User: What chemical problem does this site on the DUF1990 domain-containing protein pose?

Target: MSLTKIRQTHWAPTTSQFRVWKRRHYLGSGDAFWNEAAELLLRWEIKTRSGFSVTPADPVQIGTRPRLNARLGPIIIDEPIEVVDTVRSATRVGYAYATRSGHPVRGEEAFILVRSSQHVFLEIRSLTAPSDRIGWRILYPLLLVAQKITRWRYGRALAAIHS

Starting binder: NKKATKKIYYKMYKTLKEAYEEMVKIVEEEADDDDDDDDDDDEEDLKEIKKLLKKLKKLIDDMKKALQ

A model of the two together, with the target as the first chain:
């Protein structure tokens, strides 16, 4: 069962296992913007505009297990994931993925486009814990800083679709 | 073996330092491209990132001092 609960409007999990983080970004307005943002979201464009590659690059589909790859200097960031939930409605388009073994951290992350009237927002929901692997656990403080930079990039990724 | 342990520690230090430098480069280049300041949350996030990078730099400097 997905922990980020992408169909629920209110998300305030009580957990001691994960660092909980969420953010909501206003992106734009209108039907054309909504349709374009939803398409870009489901094609992994938040990730690919933020320094990651996705392999395979097929659009988001529940049950698939892609890898997200990036570099942080000499560190190769290889993130095996599984898409655990998707939603697609007139007012809500999104997905969640969970980390798989070998990922630098453990947890789940969700990206949700929400529209209210003509206004379009991006909600990001994240749960993060240290990896079970000792090598990644030692790097956890560094990975948290990198994660915050990456989240800052995520919020800006779709804002540039109209520039 | 103390000599092998120091080599591993030095390699860890260099790796963290180079990762830090890459993160600074990313933040500086992408903050320079931002001429739209409509979102105060973006400015607050950037300030927090810069603060965290300073703390990480201090950790890296402390590791360098421990090698001397």
């Amino acid at each position: 069962m997905s922990l980020t609960k992408i169909r629920q409007t209110h998300w305030a999990p009580t957990t001691s296992q994960f660092r909980v983080w969420k953010r909501r970004h206003y992106l734009g307005s209108g039907d054309a913007f909504w349709n374009e943002a939803a398409e870009l979201l489901l094609r992994w464009e938040i990730k690919t505009r933020s320094g990651f590659s996705v392999t395979p690059a097929d659009p988001v589909q529940i049950g698939t297990r892609p890898r997200l790859n990036a570099r942080l200097g000499p560190i190769i960031i290889d993130e095996p994931i599984e898409v655990v939930d998707t939603v697609r409605s007139a007012t809500r388009v999104g997905y969640a993925y969970a980390t798989r073994s070998g990922h630098p951290v453990r947890g789940e992350e969700a990206f949700i486009l929400v529209r209210s009237s003509q206004h379009v927002f991006l909600e990001i929901r994240s749960l993060t814990a240290p990896s079970d692997r000792i090598g990644w656990r030692i790097l956890y403080p560094l990975l948290l800083v990198a994660q915050k930079i990456t989240r800052w990039r995520y919020g800006r990724a779709l804002a540039a679709i109209h520039s | 073996n103390k000599k092998a342990t120091k080599k591993i520690y030095y390699k860890m230090y260099k790796t963290l330092k180079e990762a830090y430098e890459e993160m600074v480069k990313i933040v500086e280049e992408e903050a320079d491209d931002d001429d739209d300041d409509d979102d105060d949350d973006d400015e607050e996030d950037l300030k927090e990132i810069k603060k965290l990078l300073k703390k990480l730099k201090k950790l890296i400097d402390d590791m360098k001092k421990a090698l001397q």

Model: The site is a largely greasy helical surface and neighbouring loop, bordered by lysine and arginines. The 68-residue minibinder must cover the nonpolar part with its two helices while accommodating those charges. All structures and binding effects here are computed, and only experiments could confirm them. Each candidate is compared with the parent, the best design so far.

User: Can I order E30I without worrying about losing binding?

Model: No, predicted binding drops sharply. Binder E30, in helix 1, forms a salt bridge with target R153 and a backbone hydrogen bond to R156. Isoleucine still touches target W152 and R153 but makes neither bond, which plausibly explains the loss.

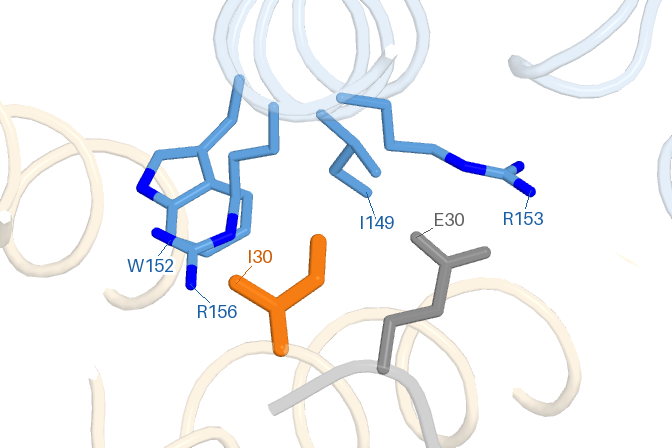
E30I near target W152, R153 and R156, with the old side chain gray, the new one orange and target residues blue. Only one of the repeated predictions is pictured each time, with dashes for its possible hydrogen bonds; the text follows the consensus of the predictions, so the two can differ.

User: Which direction does affinity move with A31F?

Model: Downward, in the prediction. Both side chains meet target W152, but with phenylalanine, neighbouring binder E30 loses its hydrogen bond to target R156. The ring may crowd this end of helix 1.

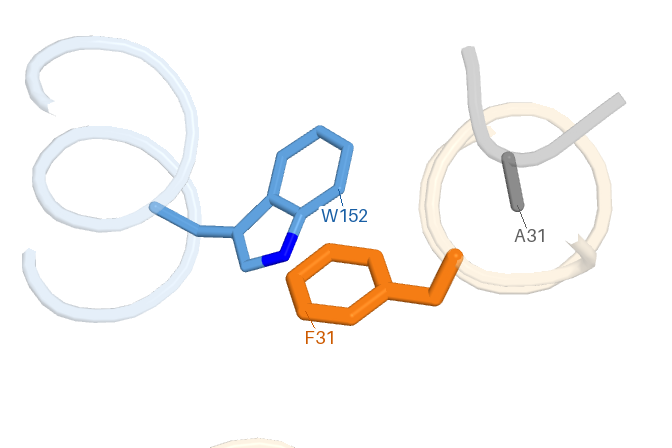
A31F beside target W152.

User: What's the binding outcome of D41R?

Model: No meaningful shift is predicted. Binder D41, in helix 2, only grazes target R23. Arginine hydrogen-bonds to the backbone of target R24, without evident benefit, so the substitution is not kept.

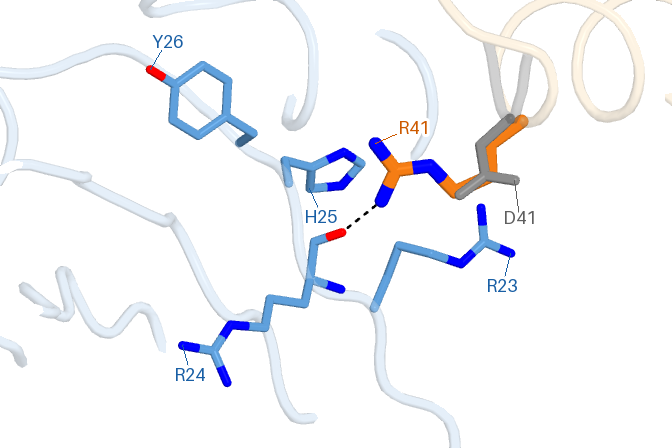
D41R near target R23 and R24.

User: Can I order L59Q without sacrificing binding?

Model: Yes, modelled binding holds steady. Neither leucine nor glutamine at this helix 2 position engages the target consistently. The starting design remains the parent.

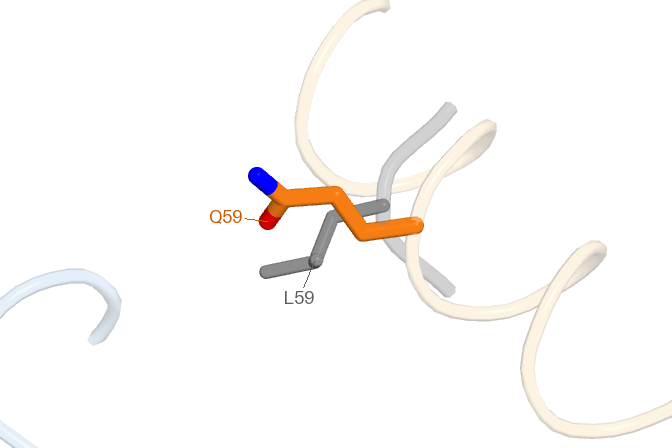
L59Q, with no target residue close enough to draw.

User: Which way does L52A move affinity?

Model: Upward, by the prediction, and this candidate becomes the parent. Binder L52 rests against target V145, while alanine touches both V145 and K148. Binder M12 also reaches target I138, and binder D42 hydrogen-bonds to target W152. The smaller side chain may let helix 2 settle closer.

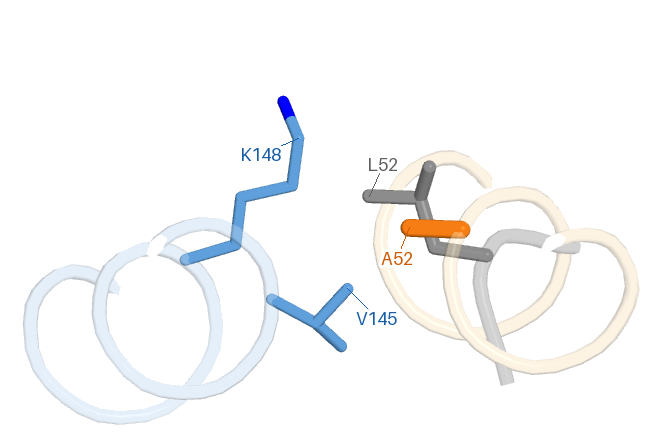
L52A beside target V145 and K148.

User: What's the outcome of E30I on this new parent?

Model: A predicted reduction. Isoleucine again gives up the bonds to target R153 and R156, and binder A31 and D42 lose hold of target W152. Nonpolar contact seems a poor substitute here.

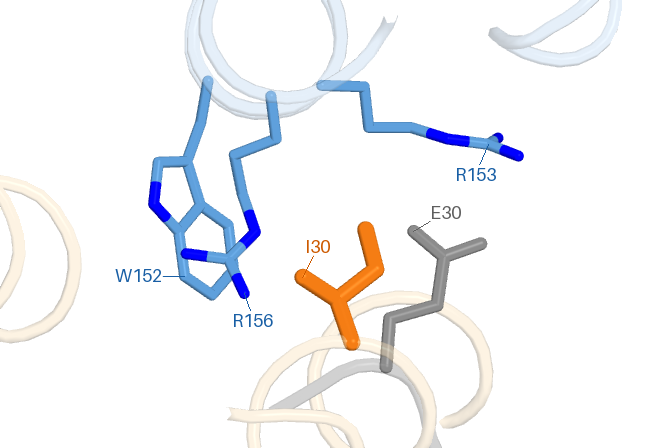
E30I among target W152, R153 and R156.

User: Can I order E48W and expect to keep binding?

Model: No, predicted binding drops. Binder E48, in helix 2, only brushes target K148 in this parent, and tryptophan finds no lasting partner. The hydrogen bond from binder D42 to target W152 also disappears, so the bulky ring may disturb the fit.

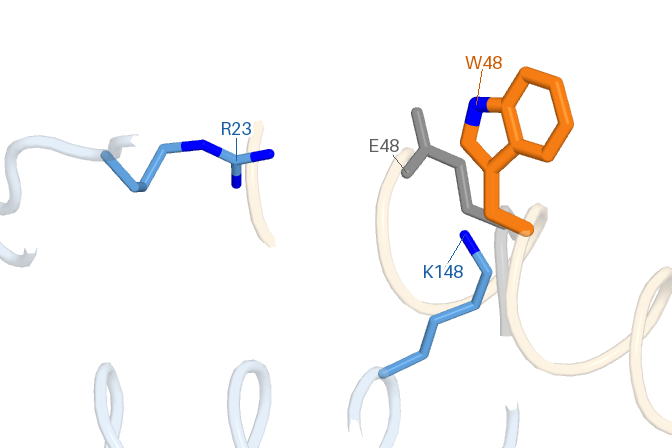
E48W near target R23 and K148.

User: Where does affinity go with I49W?

Model: Steeply downward, in the prediction. Binder I49 nestles among target K148, I149 and W152. With tryptophan, no reliable bound arrangement emerges, so its contacts are unknown. The indole is probably too large for that space.

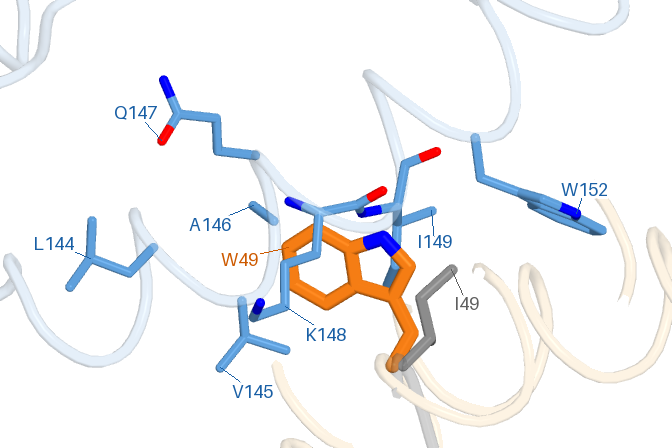
I49W laid onto the parent's pose, near target K148, I149 and W152.

User: What does L56F do to binding?

Model: Little, as modelled. Binder L56, in helix 2, touches target L142 and V145, while phenylalanine keeps only L142. The position appears to tolerate either hydrophobic shape, and the parent retains leucine.

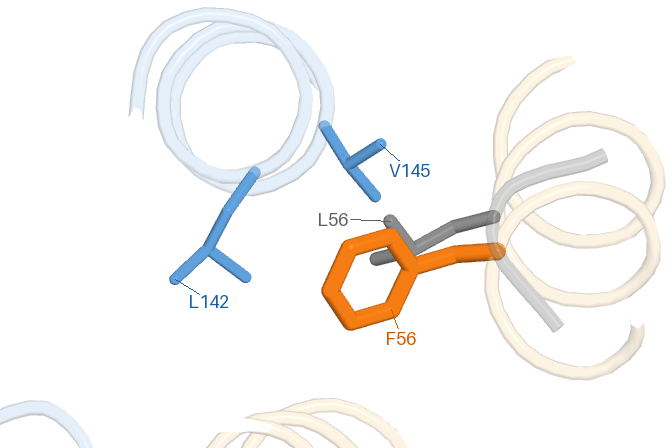
L56F beside target L142 and V145.

User: Can I order A19I without weakening binding?

Model: No, binding is expected to fall. Isoleucine meets the same target residues as alanine, L72 and L142, but binder M23 loses L142. The branched side chain may prop helix 1 away from the surface.

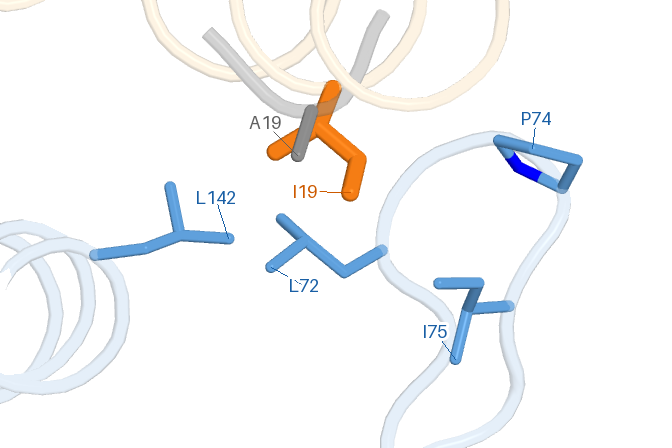
A19I near target L72, P74 and L142.

User: Which direction does affinity take with V24A?

Model: Predicted affinity stays put. Neither side chain at this helix 1 position has a regular target partner. Binder M12 loses target I138 and binder E22 gains a hydrogen bond to the backbone of target G73, with no net effect.

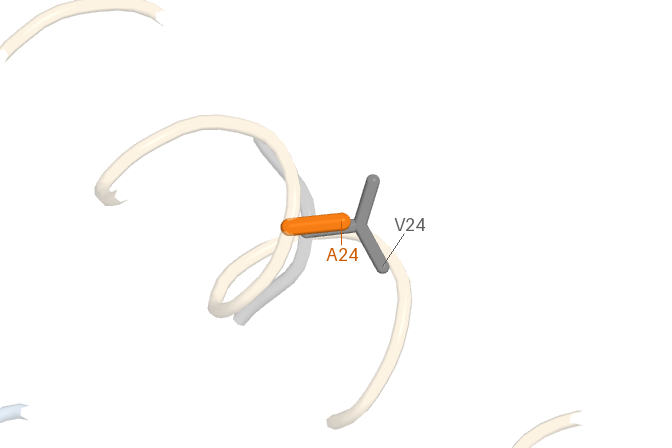
V24A, with no target residue near enough to show.

User: What's the binding outcome of D41Q?

Model: No real change is predicted. Aspartate skims target R23 and R24, whereas glutamine lies against R23. As with arginine, added contact at this edge seems to count for little.

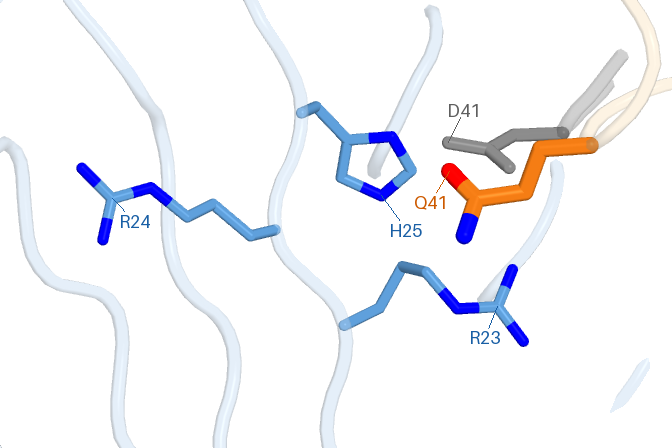
D41Q near target R23, R24 and H25.

User: Can I order E48Q without losing binding?

Model: Yes, computed binding holds. Glutamine brushes target K148 just as glutamate does. The charge thus looks dispensable, which suggests that tryptophan's penalty comes from its bulk or hydrophobicity.

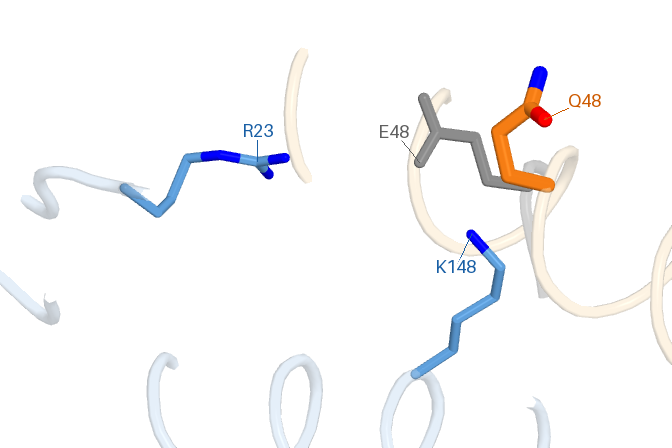
E48Q near target R23 and K148.

User: Which way does affinity go with D32A?

Model: Nowhere, in the prediction. Binder position 32 lies in the loop between the helices, and neither side chain holds on to the target. The parent still carries only L52A.

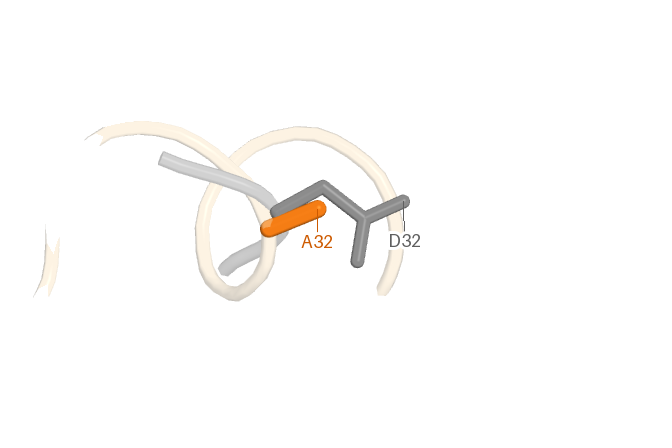
D32A, with no target residue within drawing range.

User: What's the outcome of M23I?

Model: A reduction in predicted binding. Binder M23 stretches from helix 1 across target L72, L142, V145, A146 and I149. Isoleucine misses L142 and A146, and binder A19 loses target L72. Methionine's long, flexible chain probably fills this hollow better than a shorter, branched one.

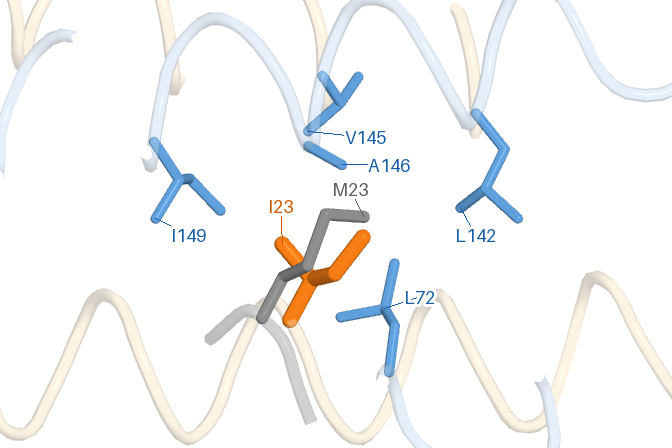
M23I among target L72, L142, V145, A146 and I149.

User: Can I order L16F without worrying about binding?

Model: Yes, predicted binding improves, making this candidate the parent. Binder L16, in helix 1, touches target L142. Phenylalanine keeps that contact and extends to target L139, so the gain likely comes from covering more hydrophobic surface.

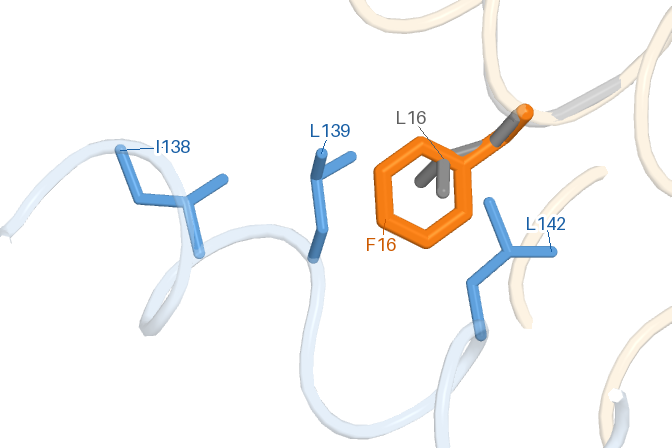
L16F beside target I138, L139 and L142.

User: Which direction does affinity move with D33E?

Model: Modelled affinity stays level. The substitution lengthens an acidic side chain in the binder's loop, and neither version settles against the target. Aspartate stays.

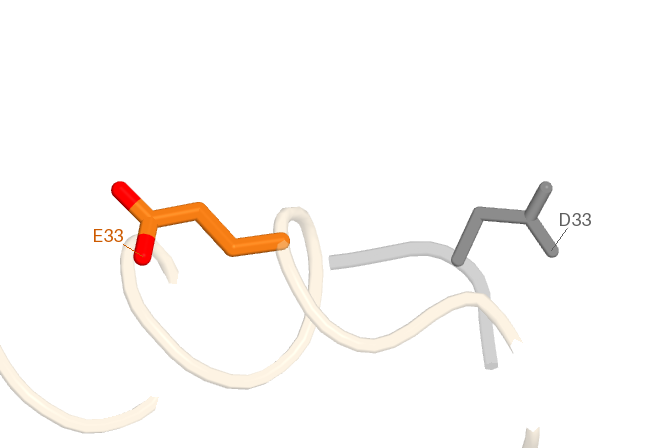
D33E, with the old binder laid onto the new pose and no target residue close enough to draw.

User: What's the outcome of E30I with both L52A and L16F present?

Model: No meaningful shift is predicted, so glutamate stays. The salt bridge and hydrogen bond vanish as before, but isoleucine now lies against target R156 as well as W152 and R153, and binder V27 and D45 gain contact with W152. That extra packing may compensate, so the cost appears to depend on the parent.

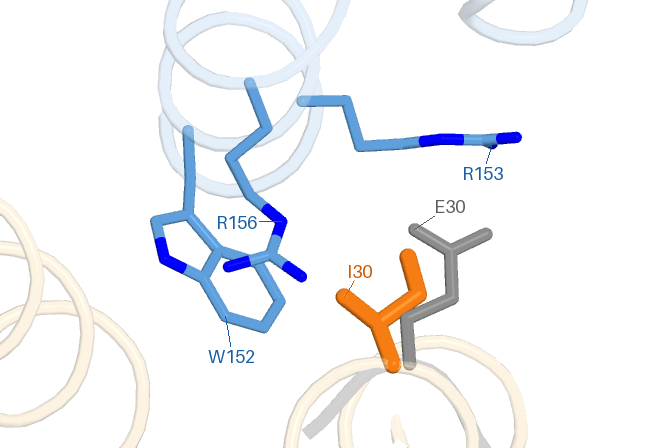
E30I beside target W152, R153 and R156.

User: Can I order D41R on this parent and keep binding?

Model: Yes, binding is expected to hold steady. Where aspartate grazes target R23, arginine rests against it and hydrogen-bonds to the backbone of target R24. These contacts again bring no clear advantage, and the parent is unchanged.

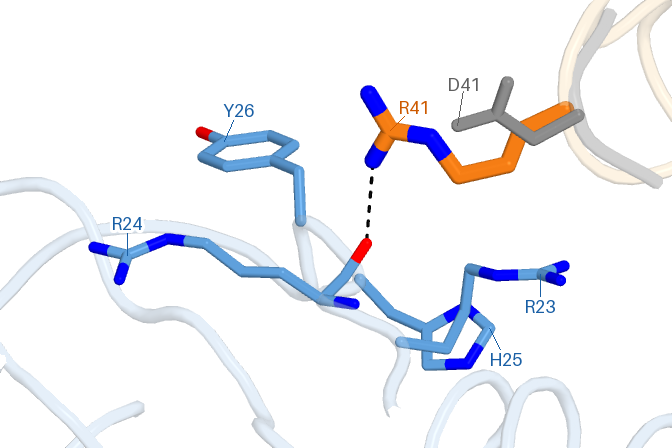
D41R beside target R23 and R24.

User: Which design is best overall?

Model: The one carrying L52A and L16F, which has a confidently modelled interface and is predicted to bind better than the start.

Final binder: NKKATKKIYYKMYKTFKEAYEEMVKIVEEEADDDDDDDDDDDEEDLKEIKKALKKLKKLIDDMKKALQ

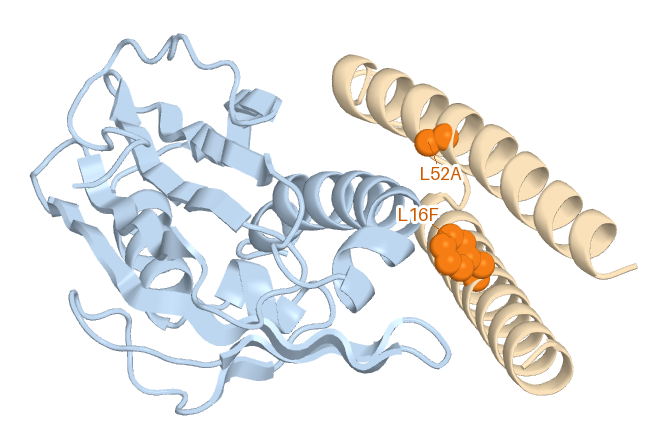
The final complex, with the target pale blue, the binder pale orange and the side chains that differ from the start as orange spheres.

User: What does this target want from a binder?

Model: The predictions favor a hydrophobic face with side chains sized to each spot. On binder helix 1, that means aromatic F16 over target L139 and L142, small A19 against target L72, and flexible M23 in the central hollow. On helix 2, it means I49 beside target I149 and W152, small A52 against target V145, and leucine or phenylalanine at 56.

At the charged rim, they favor keeping binder E30 for target R153 and R156, since isoleucine at best matches it. Binder D42 and D45 also pair with target R156 and R23, respectively, though neither is tested by substitution.

The changes tried at binder positions 24, 32, 33, 41 and 59 make little predicted difference, as does glutamine at 48. The substitutions to avoid are large rings at 31, 48 and 49, and branched isoleucine at 19 or 23.